# A 65-residue minibinder against a Sulfolobaceae HEAT repeat domain-containing protein

Target sequence: MEMDKEKVLNILRNSSNLPLDLIRRLLSDKDKDIKHEAWNYVISNVRDKDFLLELLSFHDTGTRYRAWNSVPEFVERGILTLEEVIKRKEHFLEMLKDSNKVVRALSWYVTLKPLLEMNVVSLGEVLSYSPFLCELINSEFHEVVEGVMQEFKITCKFI

Starting binder: MTKKEKEKLELIKEFLKKRDSWATDYVLSLFKSPKVLEKIEKLSDESLKKFVKASIDFLDNPVDN

Predicted starting complex, target first:
């Protein structure tokens, strides 16, 4: 049974016990309003650890980014353990070299520091990805890259 | 919150008022966190606007590529 957009948004906003299979589908919906509201539902209502761990490798890149950016909260609240997150760290490291420049820039600039502080990843691991940061030095993100370089003492060899 | 940080946040908020997108609230939450906010204060206004715009565009239309 297909529901129209307004019914879907209303259910997401006013429910707390929706089936996880529905939420999984809506997290990759092509309608941006549905996808964003599905994420709001997850952060507010979902405590199932297998489901949240699945989001760390989710096929929708926007949802996967939001999930990694929420890891510090999930661990602090005791919903996920550090060990469970560490087992999946390659999915975050892949975002440090993502082909989408915006995903890469956000991952380096915003999401990385908290994950380093929690020891989800180590500085040594991250520094091995520094060539992918450096590829952005001559892009519209050059000041973002310079900020990351300064913070983590990275040197880029491009002339 | 410092005066420079407040000015950068106001710049982001003014830029976001021109957009009707659920991603605007999420992007604002990314950049107003204290550790991120102290970094963005060092960005030029033009670089900050480009980064904010690109972030919104990605989150609205995250293409698998």

All structures and outcomes came from computational prediction, and none was measured.

## The loops and helices facing the target

The starting binder was the first template, the design against which variants were compared. The first variant changed loop residue Ser44 to Pro, removing a serine hydrogen-bonded to the target's Glu143. The model left the interface about as strong as before. Proline rested against Glu143 without those bonds, suggesting they were dispensable.

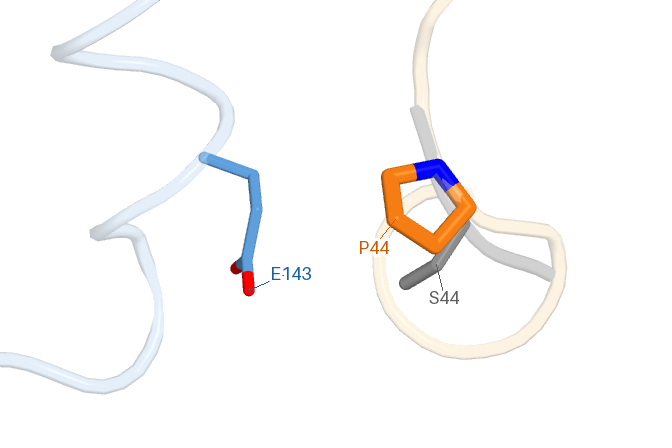
Ser44 to Pro beside Glu143, with the old side chain gray, the new one orange and target residues blue. Dashes in these pictures mark polar contacts in a single prediction; the description keeps to bonds found in a majority of the models.

Tyr26 to Lys, in helix 2, came with Asn65 to Tyr. Tyr26 had lain against the target's Arg66 and hydrogen-bonded to its Asn69, while Asn65 had made only glancing contact. With both mutations, predicted affinity fell. Tyr65 found no stable partner and the binder shifted. Lys26 met the target's His36 but sat near Arg66, which may have repelled it.

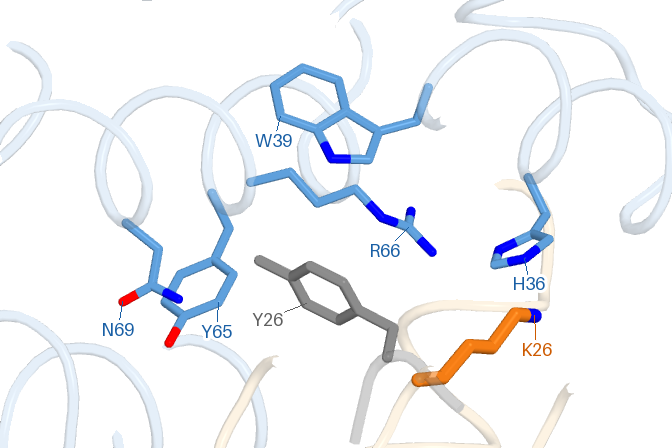
Tyr26 to Lys near the target's His36, Arg66 and Asn69.

Phe51 to His and Asp60 to Glu altered helix 4. Phe51 had nestled among the target's Ala105, Leu106, Tyr109, Phe141 and Val144, and Asp60 had hydrogen-bonded to its His36. The computed effect on binding was severely detrimental. His51 lost Ala105 and Leu106, and Glu60 lost the hydrogen bond. A smaller, polar ring probably suited the hydrophobic patch poorly, though neither mutation was tested alone.

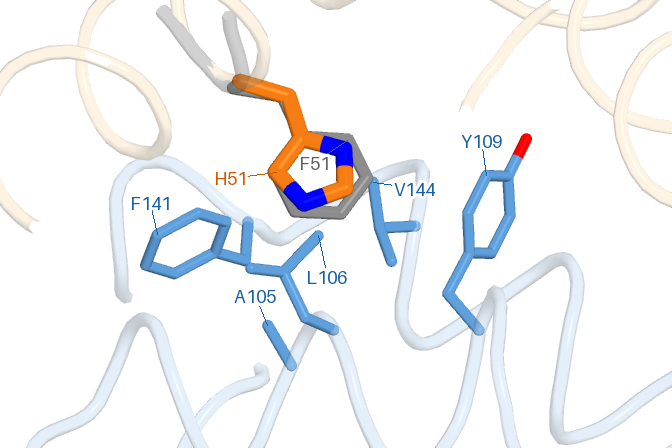
Phe51 to His among the target's Leu106, Tyr109, Phe141 and Val144.

Ser21 to Thr accompanied Leu59 to Ala. Loop residue Ser21 had grazed the target's Lys32, and Leu59, in helix 4, its His36, Gly62 and Arg66. The model indicated a weaker interface. Neither replacement made firm contact, and the binder's Tyr26, Leu30 and Ser55 lost interactions, so the original residues may have helped position their neighbours.

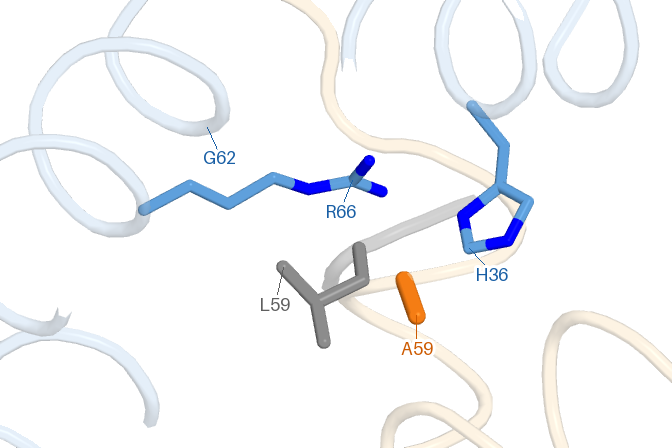
Leu59 to Ala near the target's His36, Gly62 and Arg66.

Pro62 to Ala replaced a tail residue lying against the target's Lys35 and Gly62. With alanine there, affinity was expected to hold steady. Only faint contacts remained, implying that the proline had contributed little.

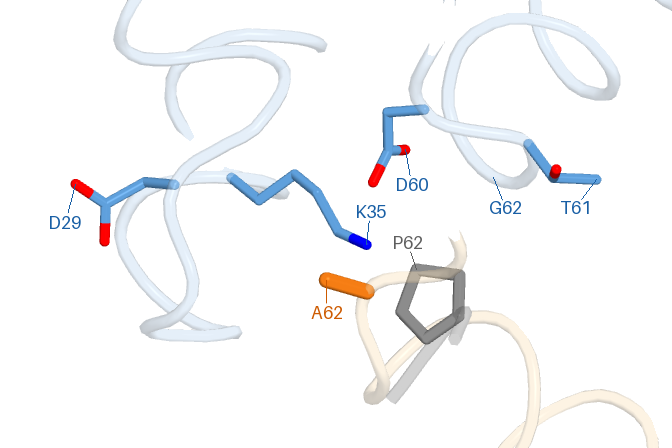
Pro62 to Ala near the target's Lys35, Asp60 and Gly62.

## Helices 3 and 4 around the target's Tyr109

Val36 to Ile, in helix 3 against the target's Val110, was paired with Phe51 to Lys at the hydrophobic patch. The predicted effect was strongly unfavorable. The model could not place the binder reliably, leaving no contacts to interpret. Burying a charge at position 51 was a plausible cause, although Ile36 could have contributed.

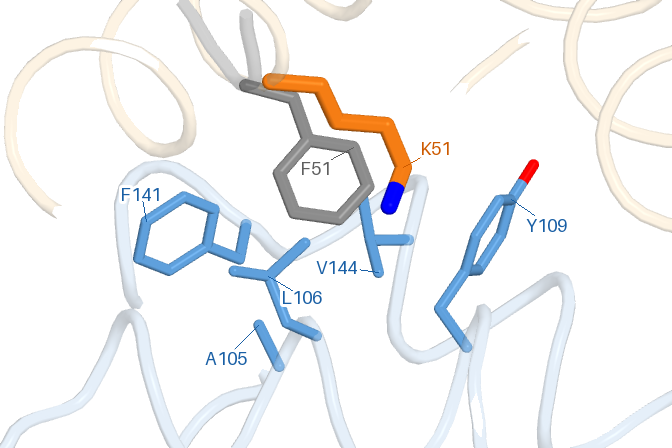
Phe51 to Lys, overlaid on the template's pose, near the target's Leu106, Tyr109 and Phe141.

Lys35 to His came with Phe58 to Ile. Lys35, in helix 3, had formed a salt bridge with the target's Glu117, and Phe58, in helix 4, had spanned its Thr61, Gly62, Tyr65, Val102, Val103 and Leu106. In the model, interface strength was essentially preserved. Ile58 kept only the valines, while His35 hydrogen-bonded to the target's Val110 backbone and met its Lys113 and Pro114. Gains may have offset losses, but the template stayed.

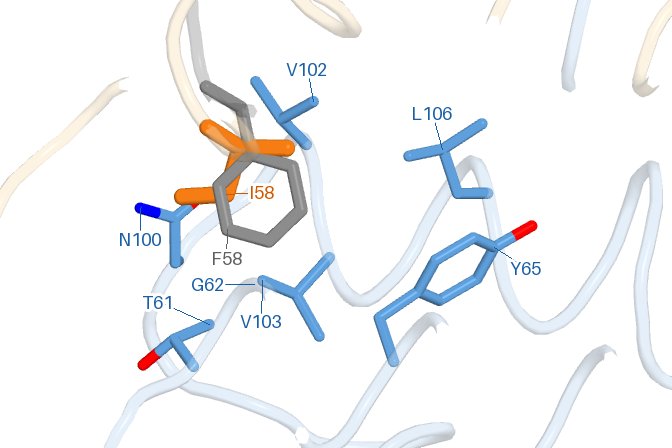
Phe58 to Ile among the target's Tyr65, Val102, Val103 and Leu106.

Ile40 to Arg replaced a helix 3 side chain resting on the target's Tyr109. With arginine, the expected affinity dropped. A backbone hydrogen bond to Tyr109 survived but the packing did not, perhaps because a flexible, charged chain covered the ring less well.

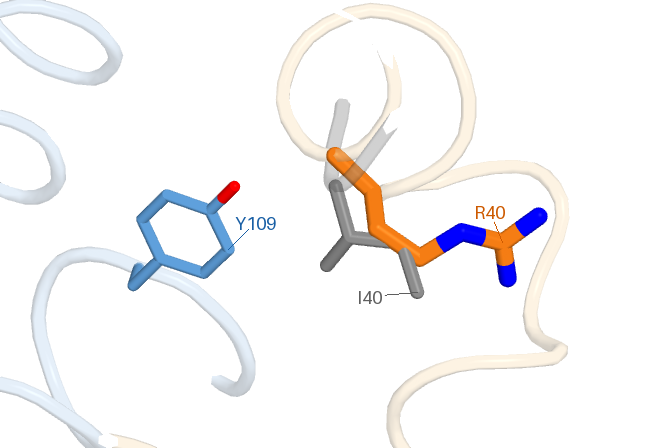
Ile40 to Arg beside the target's Tyr109.

## The surface around the target's Glu143

Ser47 to Glu lengthened a helix 4 residue that had touched only the target's Glu143. The computed effect on binding was favorable, and this variant became the template. Glu47 reached the target's Phe141 and hydrogen-bonded to the backbone of its His142, Glu143 and Val144. These begin a helix, where exposed amide groups welcome a carboxylate, and such capping apparently outweighed repulsion from Glu143.

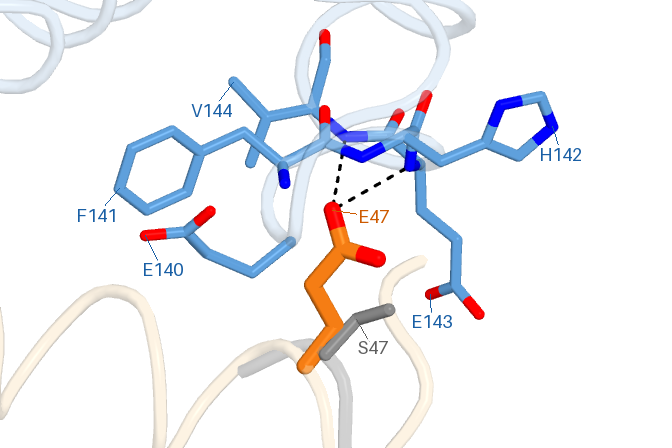
Ser47 to Glu beside the target's Phe141, His142, Glu143 and Val144.

Glu47 to Gln then altered that cap, together with Lys39 to Arg in helix 3. Lys39 had engaged the target's Tyr109 and formed a salt bridge with its Glu151. The model showed a much weaker interface. Arg39 retained most of these interactions, whereas Gln47 lost the bonds to His142 and Val144. This pointed to the missing carboxylate, without clearing the arginine.

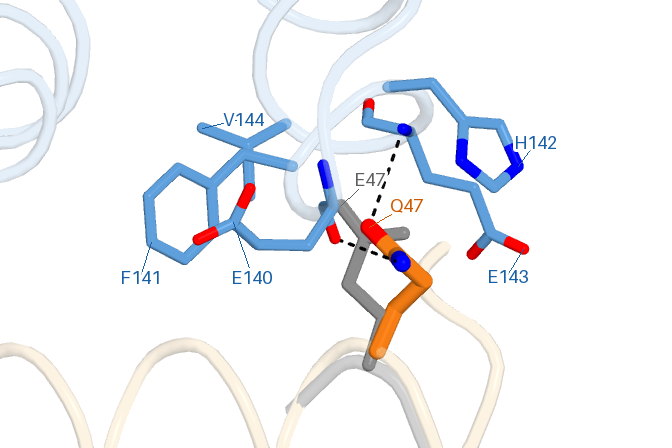
Glu47 to Gln beside the target's Glu140 through Val144.

Ala23 to Asn, in helix 2, was combined with Leu43 to Val, in the loop before helix 4. Ala23 had brushed the target's His36, and Leu43 had leaned on its Glu143 and Val144. With this pair, predicted affinity rose, and the variant became the template. Val43 kept the same partners, while Asn23 settled against His36 and hydrogen-bonded to the target's Arg66. Binder residues 20 to 22 also gained contacts with the target's Lys32 and Asp33. Better anchoring of helix 2 was a likely reason, though the credit could not be divided.

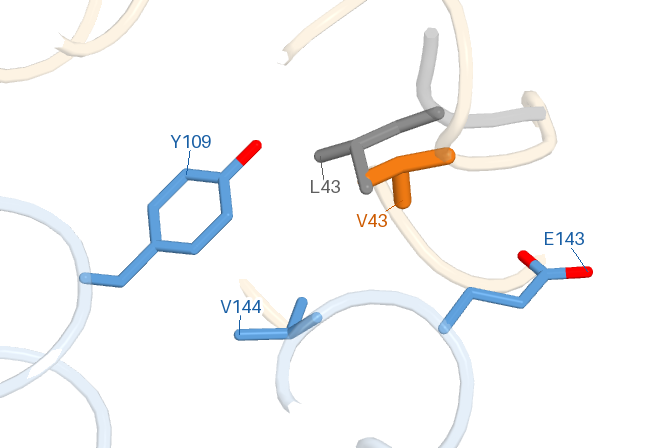
Leu43 to Val near the target's Tyr109, Glu143 and Val144.

## The tail and helix 3

Val63 to Glu changed a tail residue with no lasting target contact. Its predicted effect was neutral. Glutamate also found no partner, as expected of an exposed position.

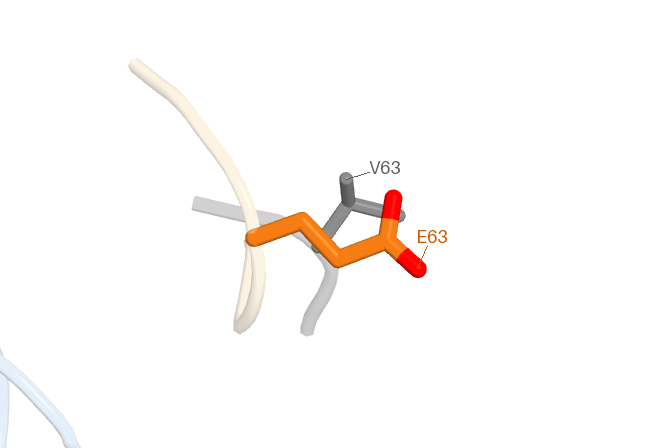
Val63 to Glu, with no target residue close enough to draw.

Val36 to Pro replaced a helix 3 residue now touching the target's Tyr109 and Val110. According to the model, the interface weakened drastically. No dependable binding arrangement emerged. Proline lacks the amide hydrogen used in helical bonding and may have distorted the helix.

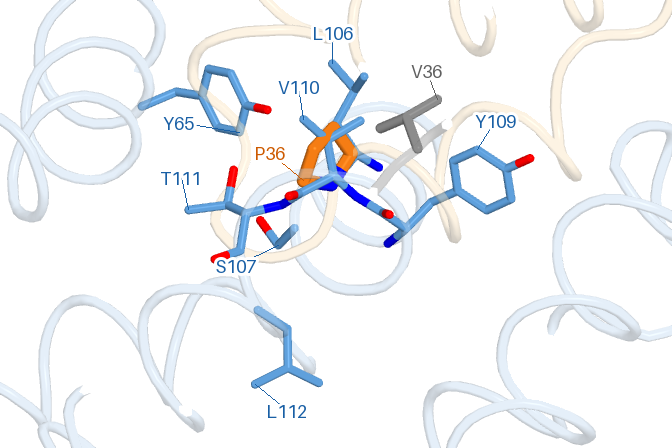
Val36 to Pro, overlaid on the template's pose, near the target's Tyr109 and Val110.

Asp64 to Gly removed a tail side chain that only skimmed the target's Thr61. With glycine, the computed affinity fell sharply. Local contacts remained faint and did not explain this, although distant binder residues 20 to 22 lost interactions with the target's Lys32 and Asp33.

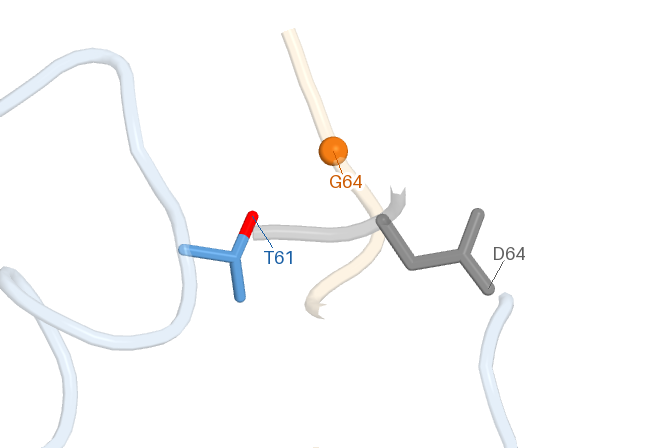
Asp64 to Gly near the target's Thr61, with the earlier binder overlaid on the new pose.

Val36 to Pro returned with Lys39 to Ile, changing both the valine beside the target's Val110 and the lysine paired with its Glu151. The modelled effect was highly detrimental. Pro36 kept the valine's partners, and Ile39 met the target's Tyr109, Gly147 and Val148, but the salt bridge vanished. Since proline alone had fared very poorly, the cost of Ile39 remained unclear.

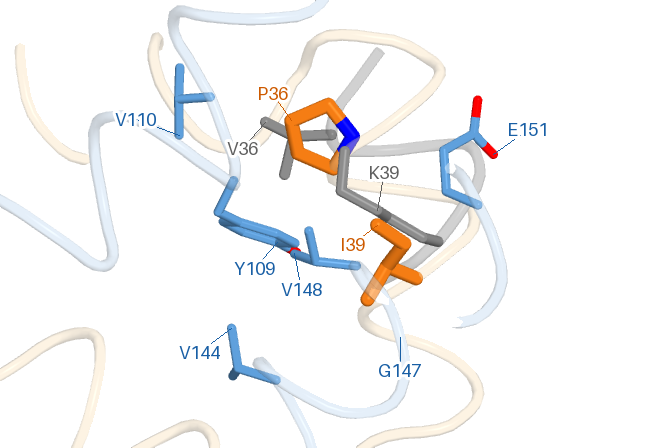
Lys39 to Ile and Val36 to Pro near the target's Tyr109, Val110 and Glu151.

Val36 to Pro was next paired with Ser55 to Ala, at a helix 4 position against the target's Leu106. The model again gave a weaker interface, though less drastically. Ala55 kept Leu106, but Pro36 lost the target's Tyr109, and the binder's Lys35 lost packing against the target's Pro114 and Glu117. This again fitted a disturbed helix 3, but the contacts did not explain the milder loss.

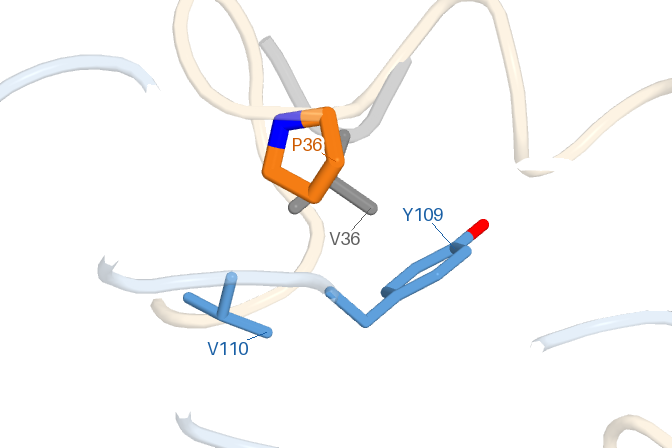
Val36 to Pro beside the target's Tyr109 and Val110.

## Helix 4 and the outer loops

Phe58 to Met removed the ring that bridged the target's Tyr65 and Val102 regions. With methionine, predicted affinity fell steeply. Met58 retained only Val102 and Val103, and binder residues 20 to 22 lost contacts. Isoleucine had shrunk the footprint similarly without a net cost, but on an earlier template and alongside His35. The ring's breadth therefore probably mattered unless other contacts compensated.

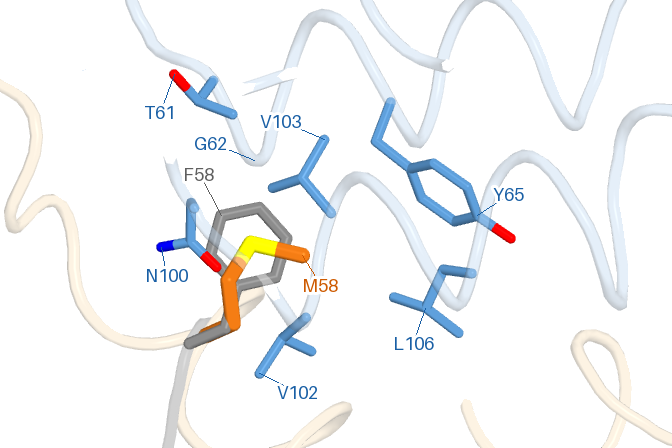
Phe58 to Met among the target's Tyr65, Val102, Val103 and Leu106.

Asp20 to Gly came with Pro62 to Gly, both in loops. Asp20 had hydrogen-bonded through its backbone to the target's Lys32, and Pro62 now only grazed its Lys30. The computed effect was neutral, so the template was retained. Neither glycine held a contact, suggesting that both positions were peripheral.

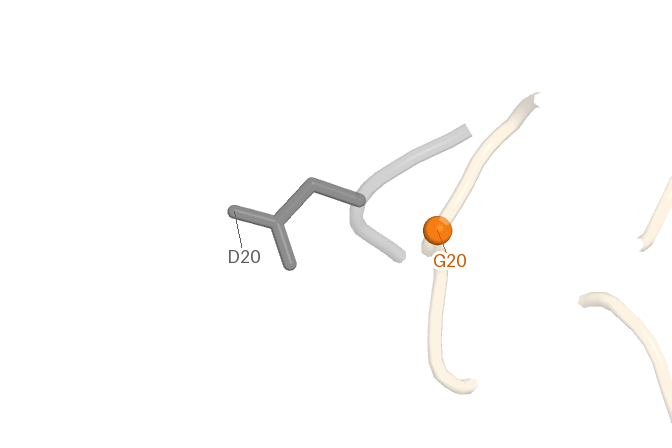
Asp20 to Gly, with no target residue near enough to show.

## What the target favored

The best design carried Ala23 to Asn, Leu43 to Val and Ser47 to Glu, and its confidently modelled interface was predicted to be far stronger than the starting one.

Final binder: MTKKEKEKLELIKEFLKKRDSWNTDYVLSLFKSPKVLEKIEKVSDEELKKFVKASIDFLDNPVDN

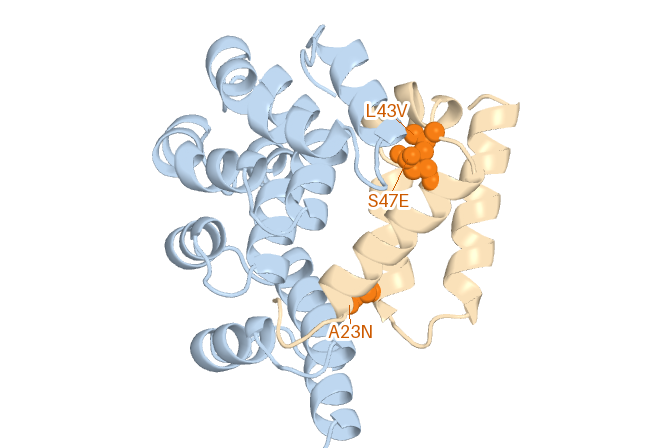
The final complex, with the target pale blue, the binder pale orange and the mutated side chains as orange spheres.

The predictions favored a hydrophobic core, with the binder's Phe51 and Phe58 covering the target's surface around Leu106, and Val36 and Ile40 in helix 3 beside its Tyr109. Around that core they favored well-placed polar groups: Glu47 capping the target helix at His142, and Asn23 and Tyr26 hydrogen-bonding to the target's Arg66 and Asn69. The binder's Lys39 supplied a salt bridge to the target's Glu151, and valine sufficed at position 43. The clearest single gain was the carboxylate at 47.

The predictions disfavored proline at binder position 36, arginine at 40, methionine at 58 and glycine at 64. Evidence from paired mutations also argued, less certainly, against polar or charged residues at 51, lysine at 26 and glutamine at 47. Positions 20, 44, 62 and 63 tolerated the substitutions tried.